Mutations in a minibinder against a YCII-related domain-containing protein from Dothideomycetes

Target sequence: MAPSSAAAERAPLQEWFVICPDFDGVLEKRLKVRPEHLSRLKQDPDDFWLWGGPMLEEPIQEGKSTPPKMKGSAMLVGARTREEVVERLKNDIYVSEGVWDWDKAQIFPFKSTLRKAL

Starting binder, 92 residues: GAEALPPESELSGEEAEARRARQEEQIQRLEREYERLLREKMAARGGASPREIRDHIQDFSQYLRWYKAAGILPLESEEEMRSQAEAYVAAA

Folding the sequences together gives this model.
């Protein structure tokens, strides 16, 4: 049974590593929807989105203007329960617009040891 | 969402050249708007390092080039252009 919302409000924040694979052939849709996806992130708690971005099939090549194929999103989020993570990500515009294949999403409790900007 | 524009192969040489010119002008305008809004946001939040600002601008420029290649540019309206820049600043 999933924890109640009252239990979520009392639990400490935890880190959750998330992989949300894309459906096949959705790159153009993903790019088109991305501004709205980003705009909606500001409505989330300030400590929810810790980092994230697209998983790429190939590394970005300097000087190449065409977008690389994207396999989905990976992110680290802050939330009190797994239920909170599921609720927010399942309702993301990427799910409703058919970018993320929610049936393939993976969510792992996580504990960061190292974090550094490139 | 908006659909991609027709491929350049469906345009006359003159039409394709005109579209590329509008795309380049839009990219430059969007980059200027983004930088302005980004610096405004960062100042309101106590500032950011020059490196951080440069990295955000480079990320935005990369997405604009991807948009151009995917036929998403040029955008038809000033409001749509501003909305794009604002969305990316919000995520920065």
């Amino acid at each position: 049974m999933a924890p109640s919302s009252a239990a979520a409000e009392r639990a400490p924040l935890q880190e959750w590593f998330v992989i949300c694979p894309d459906f096949d052939g959705v790159l153009e849709k993903r790019l088109k929807v991305r501004p709205e996806h980003l705009s909606r992130l500001k409505q989330d708690p300030d400590d929810f989105w810790l980092w994230g971005g697209p998983m790429l099939e190939e590394p970005i090549q300097e000087g190449k203007s065409t977008p690389p194929k994207m396999k989905g999103s990976a992110m680290l989020v802050g939330a009190r329960t797994r239920e909170e993570v599921v609720e927010r990500l399942k309702n993301d515009i990427y799910v409703s617009e058919g970018v993320w294949d929610w049936d393939k999403a993976q969510i792992f409790p996580f504990k960061s040891t190292l974090r550094k900007a490139l | 969402g908006a659909e991609a524009l027709p491929p350049e192969s469906e345009l006359s040489g003159e039409e394709a050249e005109a579209r590329r010119a509008r795309q380049e002008e839009q990219i430059q305008r969007l980059e200027r708007e983004y930088e302005r809004l980004l610096r405004e946001k960062m100042a309101a939040r106590g500032g950011a390092s020059p490196r951080e600002i440069r990295d955000h601008i480079q990320d935005f420029s990369q997405y604009l080039r991807w948009y151009k290649a995917a036929g998403i540019l040029p955008l038809e309206s000033e409001e749509e252009m501003r909305s794009q820049a604002e969305a990316y600043v919000a995520a920065a």

The site combines a helical stretch of the target, including Leu31, Lys32, Arg34, Pro35 and Leu38, with a loop running through Ile60, Thr66, Pro67, Pro68 and Met70. The binder's second helix reaches both regions, while its third lies against target Pro35 and Leu38. All structures and binding outcomes here come from computation, not experiment. Each step mutates the best design so far, initially the starting binder, and residues belong to the binder unless marked as the target's.

Step 1. Ala2Gln and Trp66Val together give a binder predicted to be far weaker than the starting design. Ala2, in the N-terminal loop, only grazes target Lys32. Trp66, in the second helix, rests against target Ile60, Thr66, Pro67, Pro68 and Met70 and hydrogen-bonds to the backbone of target Thr66. The variant cannot be placed reliably on the target. Valine is probably too small to cover this surface, although the two mutations are not separated.

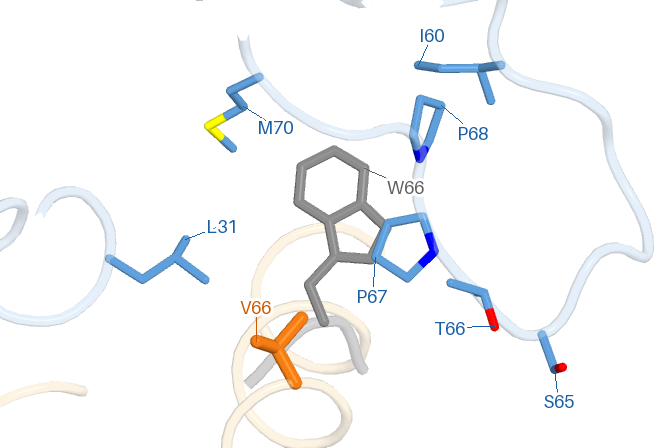
Trp66Val beside the target loop from Ile60 to Met70, with the old side chain gray, the new one orange and target residues blue. Only one of the repeated predictions is pictured each time, with dashes for its possible hydrogen bonds; the text follows the consensus of the predictions, so the two can differ.

Step 2. With Gly1Tyr and Trp66Ser, predicted affinity sinks far below that of the starting design. Gly1 has only a glancing contact with target Lys32, whereas replacing Trp66 with small, polar serine removes a broad nonpolar face. Again no dependable complex emerges, and the shared loss of tryptophan is the likelier cause.

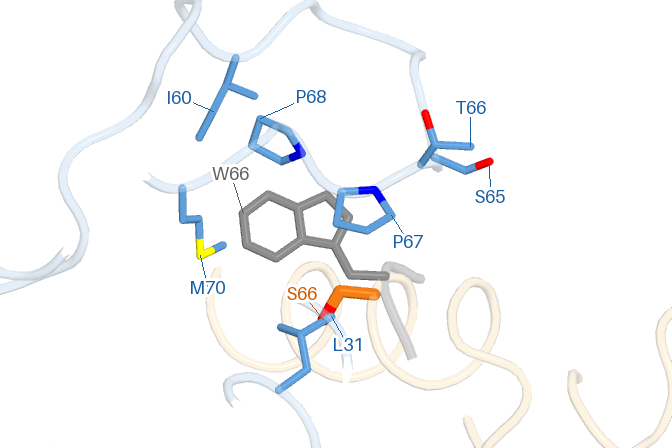
Trp66Ser, laid onto the earlier design's pose, with target Leu31, Ile60 and Thr66 to Pro68.

Step 3. Tyr67Ala is likely neutral for binding. Tyr67, in the second helix, packs against target Leu31 and hydrogen-bonds to its backbone; alanine hardly reaches it. The binder shifts, and Trp66 gives up target Ile60, Thr66 and Pro68 while gaining target Leu31. Asp59 forms a salt bridge with target Arg34, and the Ala4 backbone hydrogen-bonds to target Glu28. These new contacts may offset the losses. Tyr67 is retained.

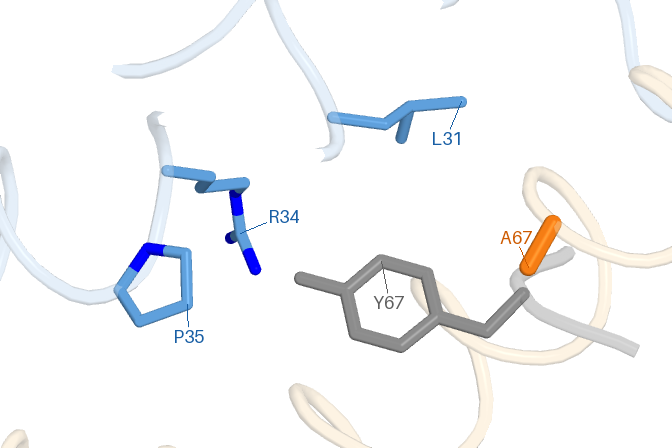
Tyr67Ala with target Leu31, Arg34 and Pro35.

Step 4. The variant carrying Ala2Pro and Pro6Val probably binds as well as the starting design. Both positions lie in the N-terminal loop. Proline at 2 skims target Lys32 just as alanine does, and position 6 has no lasting target contact in either form. Ala87 picks up packing against target Ser39 without evident benefit, and neither mutation is kept.

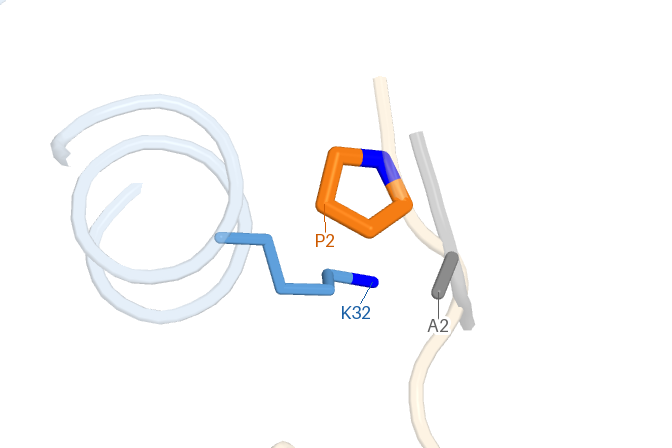
Ala2Pro with target Lys32.

Step 5. With Gly13Pro, affinity probably stays level. Position 13 is in the first helix, and neither residue there engages the target. Elsewhere, Ala87 gains target Ser39 and Trp66 loses its packing on target Thr66, small adjustments with no apparent net effect. The starting design remains the best so far.

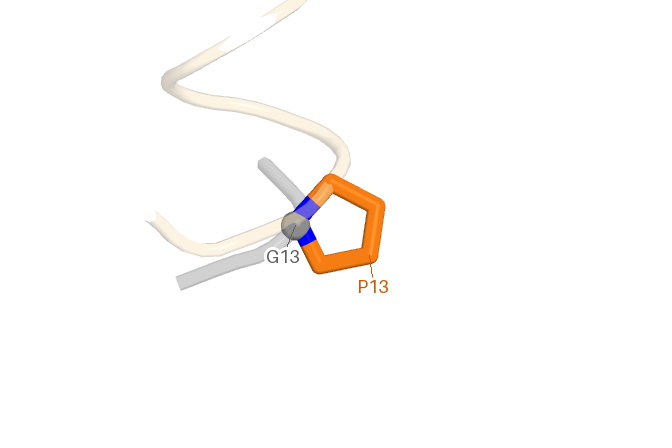
Gly13Pro, with no target residue near enough to be drawn.

Step 6. Tyr63Leu with Ala69Val is likely detrimental to binding. Both lie in the second helix, where Tyr63 packs against target Leu31 and Arg34 and hydrogen-bonds to that arginine, and Ala69 sits against target Thr66. The variant has no trustworthy placement. Leucine cannot supply the hydrogen bond, and branched valine may crowd the target loop or suit the helix less well; either could be responsible.

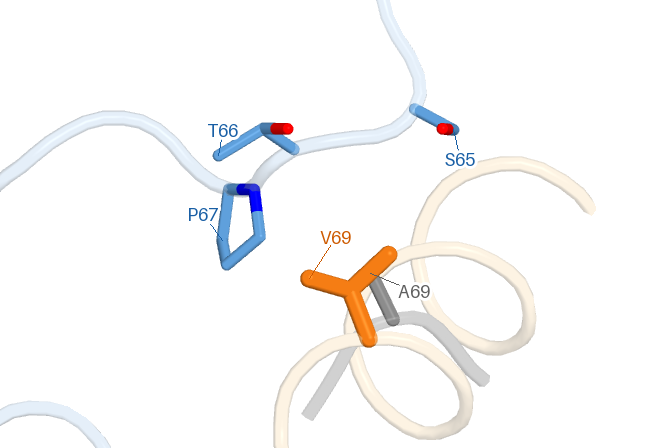
Ala69Val with target Ser65, Thr66 and Pro67.

Step 7. Gly1Glu and Ala2Glu yield what is probably an equally good binder. Acidic side chains could in principle pair with target Lys32, but Glu1 makes no persistent contact and Glu2 only brushes the lysine. The terminus may be too mobile to hold a salt bridge. Tyr88 gains packing against target Pro35, but the variant is not carried forward.

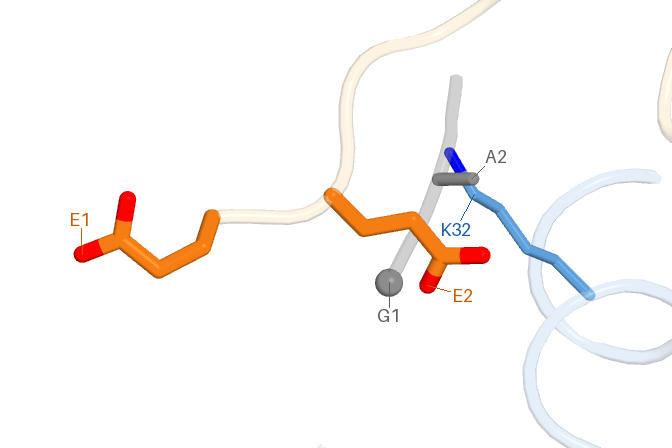
Ala2Glu and Gly1Glu with target Lys32.

Step 8. With Trp66Met alone, predicted affinity falls below that of the starting design. The extensive contact between Trp66 and the target loop gives way to an uncertain binding mode. Methionine is large and nonpolar, but flexible and without a ring. Together with the valine and serine variants, this suggests that the loop needs the broad, rigid surface of the indole and that hydrophobicity alone is insufficient.

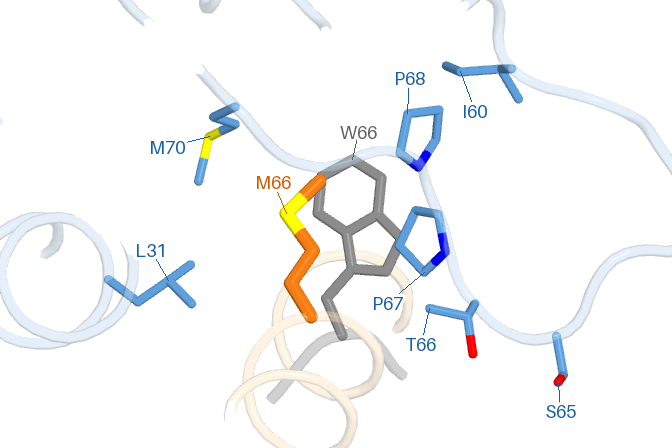
Trp66Met with target Leu31, Ile60, Thr66 to Pro68 and Met70.

Step 9. Ser83Arg is predicted to be strongly beneficial for binding. Neither serine nor arginine at this third-helix position holds a contact with the target. The only addition, Ala87 against target Ser39, also appears in the neutral steps 4 and 5, so the contacts do not explain the gain. Arginine may stabilize the helix or alter the overall electrostatics, but this is conjecture. The variant becomes the best design so far.

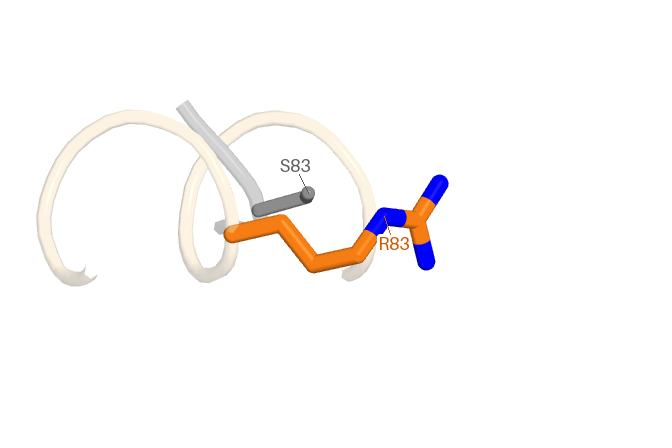
Ser83Arg, with no target residue close enough to be shown.

Step 10. Adding Glu3Ala and Ile72Leu probably gives a stronger binder than the Arg83 design. Position 3 stays at the fringe of target Lys32. Position 72, in the loop after the second helix, packs against target Leu31 and Lys32 both before and after. Leucine may fit the nonpolar parts of these residues more closely, but the contact partners are unchanged and neither mutation can be credited alone. Both are carried forward.

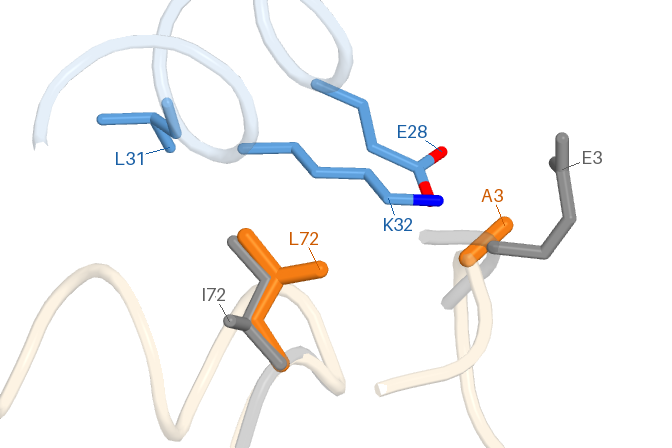
Ile72Leu and Glu3Ala with target Glu28, Leu31 and Lys32.

Step 11. With Ala4Leu and Gln84Leu, affinity probably rises above that of the best design so far. In the N-terminal loop, Leu4 packs against target Glu28, which alanine scarcely reaches. In the third helix, Leu84 keeps the contact that glutamine makes with target Pro35, but offers a wholly nonpolar side chain, plausibly a better match for the proline ring. Both are kept, with their separate contributions unresolved.

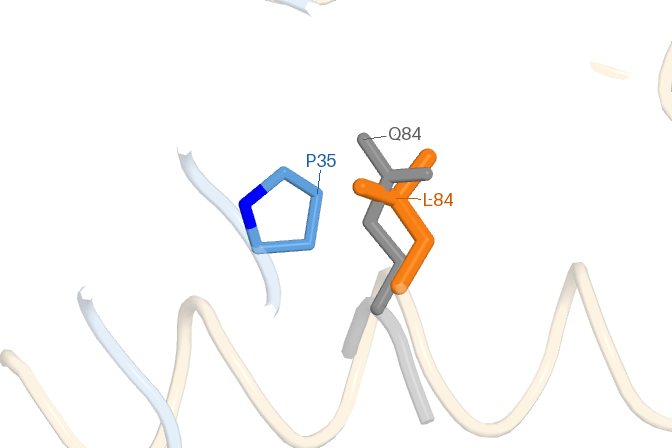
Gln84Leu with target Pro35.

Step 12. Gln62Ala with Trp66Tyr is likely to be highly detrimental to binding. Gln62, in the second helix, lightly touches target Ile60 and Lys64, and alanine loses both. Tyr66 retains target Pro67, Pro68 and Met70, adds target Leu31 and hydrogen-bonds to the backbone of target Pro68, but leaves target Ile60 and Thr66. Tyr63 trades target Leu31 for target Met70, while Tyr67 loses target Pro35 and Ala69 loses target Thr66. The smaller ring seems to seat the helix differently, though Ala62 may contribute. The pair is discarded.

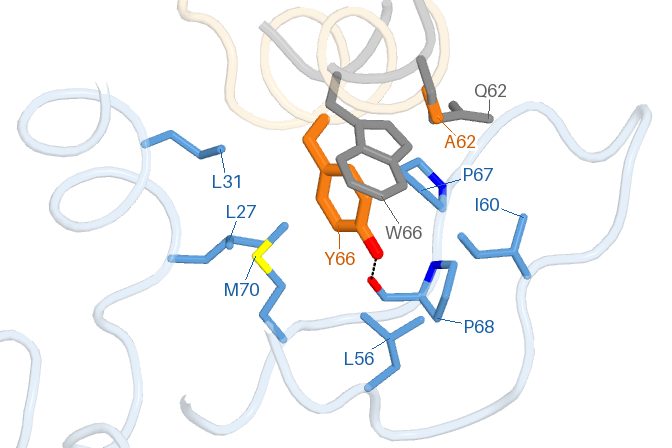
Trp66Tyr and Gln62Ala with target Leu31, Ile60, Pro67, Pro68 and Met70.

Step 13. The variant with Ala69Gln and Tyr88Phe is probably a weaker binder than the best design so far. In the third helix, phenylalanine preserves the packing of Tyr88 against target Arg34 and Leu38, but lacks the hydroxyl and loses the hydrogen bond to the arginine. Gln69 extends to target Ser65 as well as Thr66, while Trp66 loses target Thr66. The missing bond, crowding at the loop, or both could account for the decline, and neither mutation is kept.

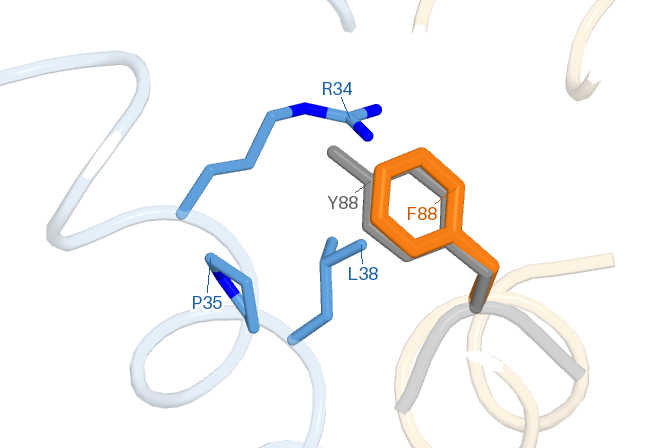
Tyr88Phe with target Arg34, Pro35 and Leu38.

Step 14. With Leu4Ser and Tyr63Pro, predicted affinity drops far below that of the best design so far. Serine removes the bulk that lies against target Glu28. Proline removes the ring and hydroxyl that engage target Leu31 and Arg34 and, lacking a backbone amide hydrogen, probably distorts the second helix. No reliable complex is obtained. Position 63 is the more plausible cause, though it is not tested alone.

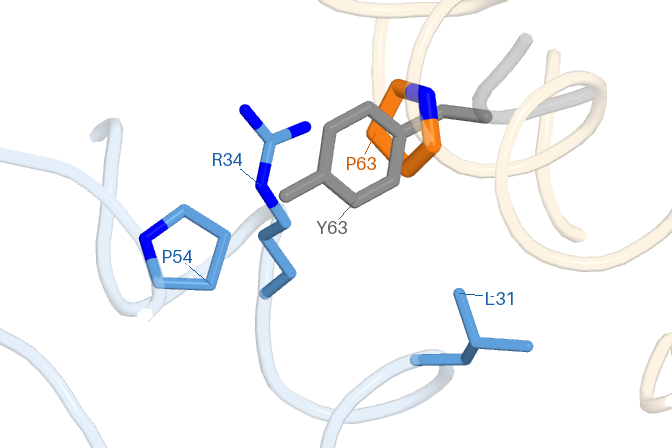
Tyr63Pro with target Leu31, Arg34 and Pro54.

Step 15. Gln62Met with Leu84Gln is expected to harm binding severely. Met62 packs against target Ile60, while the restored Gln84 makes only slight contact with target Pro35. Trp66 leaves target Ile60 and Thr66 for target Leu31, Tyr63 moves from target Leu31 to target Met70, and Arg65 gains target Pro67. Methionine may displace the tryptophan, and glutamine may loosen the third helix's hold. Their effects cannot be separated, and Gln62 and Leu84 both stay.

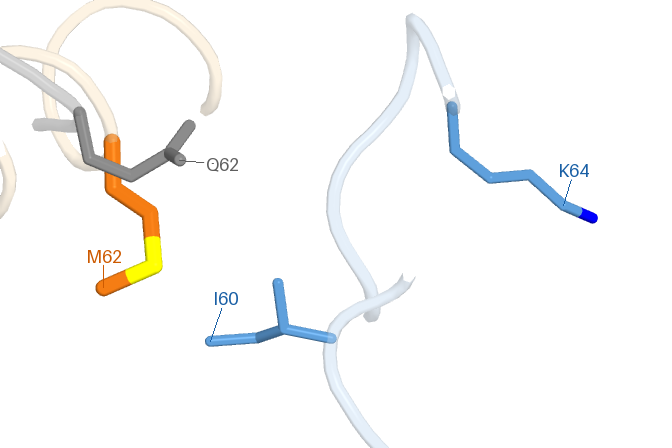
Gln62Met with target Ile60 and Lys64.

Step 16. Tyr67Asn probably makes a weaker binder than the best design so far. Here Tyr67 packs against target Leu31 and Pro35 and hydrogen-bonds to the backbone of that leucine; asparagine only grazes the leucine. Tyr63 takes over the backbone bond and the proline contact but gives up its bond to target Arg34, and Trp66 exchanges target Thr66 for target Leu31. Alanine is tolerated in step 3, in an earlier design that gains a salt bridge, so the cost of losing Tyr67 may depend on how the interface compensates. The tyrosine is retained.

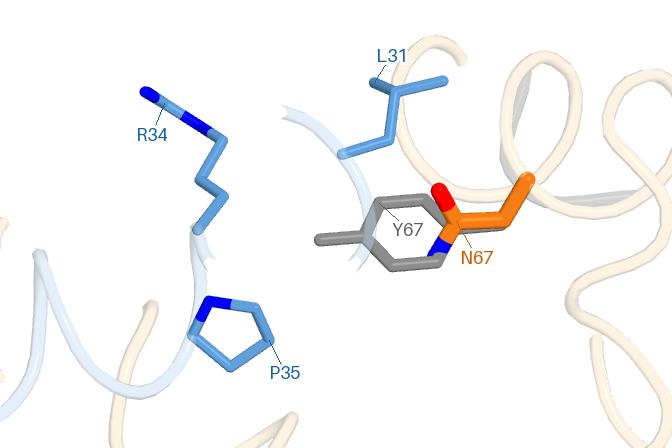
Tyr67Asn with target Leu31, Arg34 and Pro35.

Step 17. With Leu4Tyr, affinity probably remains level with that of the best design so far. Tyrosine makes no lasting target contact, so the packing of Leu4 against target Glu28 appears dispensable. This hints, without establishing it, that Leu84 supplies more of the gain in step 11. Leu4 stays.

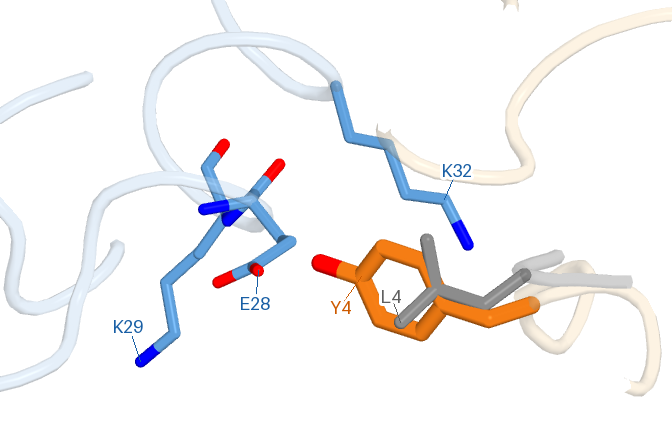
Leu4Tyr with target Glu28, Lys29 and Lys32.

The best design overall is that of step 11, which carries Glu3Ala, Ala4Leu, Ile72Leu, Ser83Arg and Gln84Leu. Its interface is modelled with confidence, and it is predicted to bind far more strongly than the starting design.

Final binder: GAALLPPESELSGEEAEARRARQEEQIQRLEREYERLLREKMAARGGASPREIRDHIQDFSQYLRWYKAAGLLPLESEEEMRRLAEAYVAAA

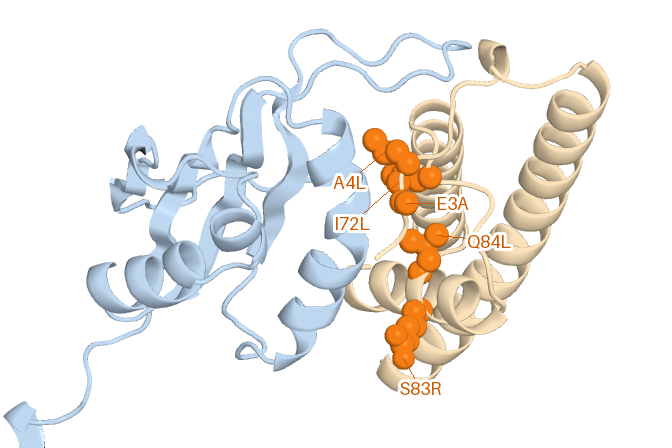
The final complex, with the target pale blue, the binder pale orange and side chains that differ from the start as orange spheres.

The predictions favor a binder that spans the target's loop and helical stretch together. The clearest preference is for tryptophan at 66, spread across target Ile60, Thr66, Pro67, Pro68 and Met70; every variant replacing it fares worse, including the one with tyrosine. Tyrosines at 63 and 88 are favored for combining ring packing with hydrogen bonds to target Arg34, although each is replaced only alongside another mutation. Tyr67 covers target Leu31 and Pro35, but its importance seems to depend on context.

Around these, the favored design places nonpolar Leu72 against target Leu31 and Lys32, Leu84 against target Pro35, and small alanines at 69, 87, 90 and 91 against target Thr66, Pro35, Lys42 and Leu38, respectively. Arg51 hydrogen-bonds to the backbone of target Leu118 but is never varied. Arg83 brings a large predicted gain without a steady contact, whereas the N-terminal loop tolerates varied side chains. The predictions argue against shrinking position 66, putting proline at 63 or asparagine at 67, and, less certainly, against enlarging Ala69, replacing Gln62 or returning position 84 to glutamine.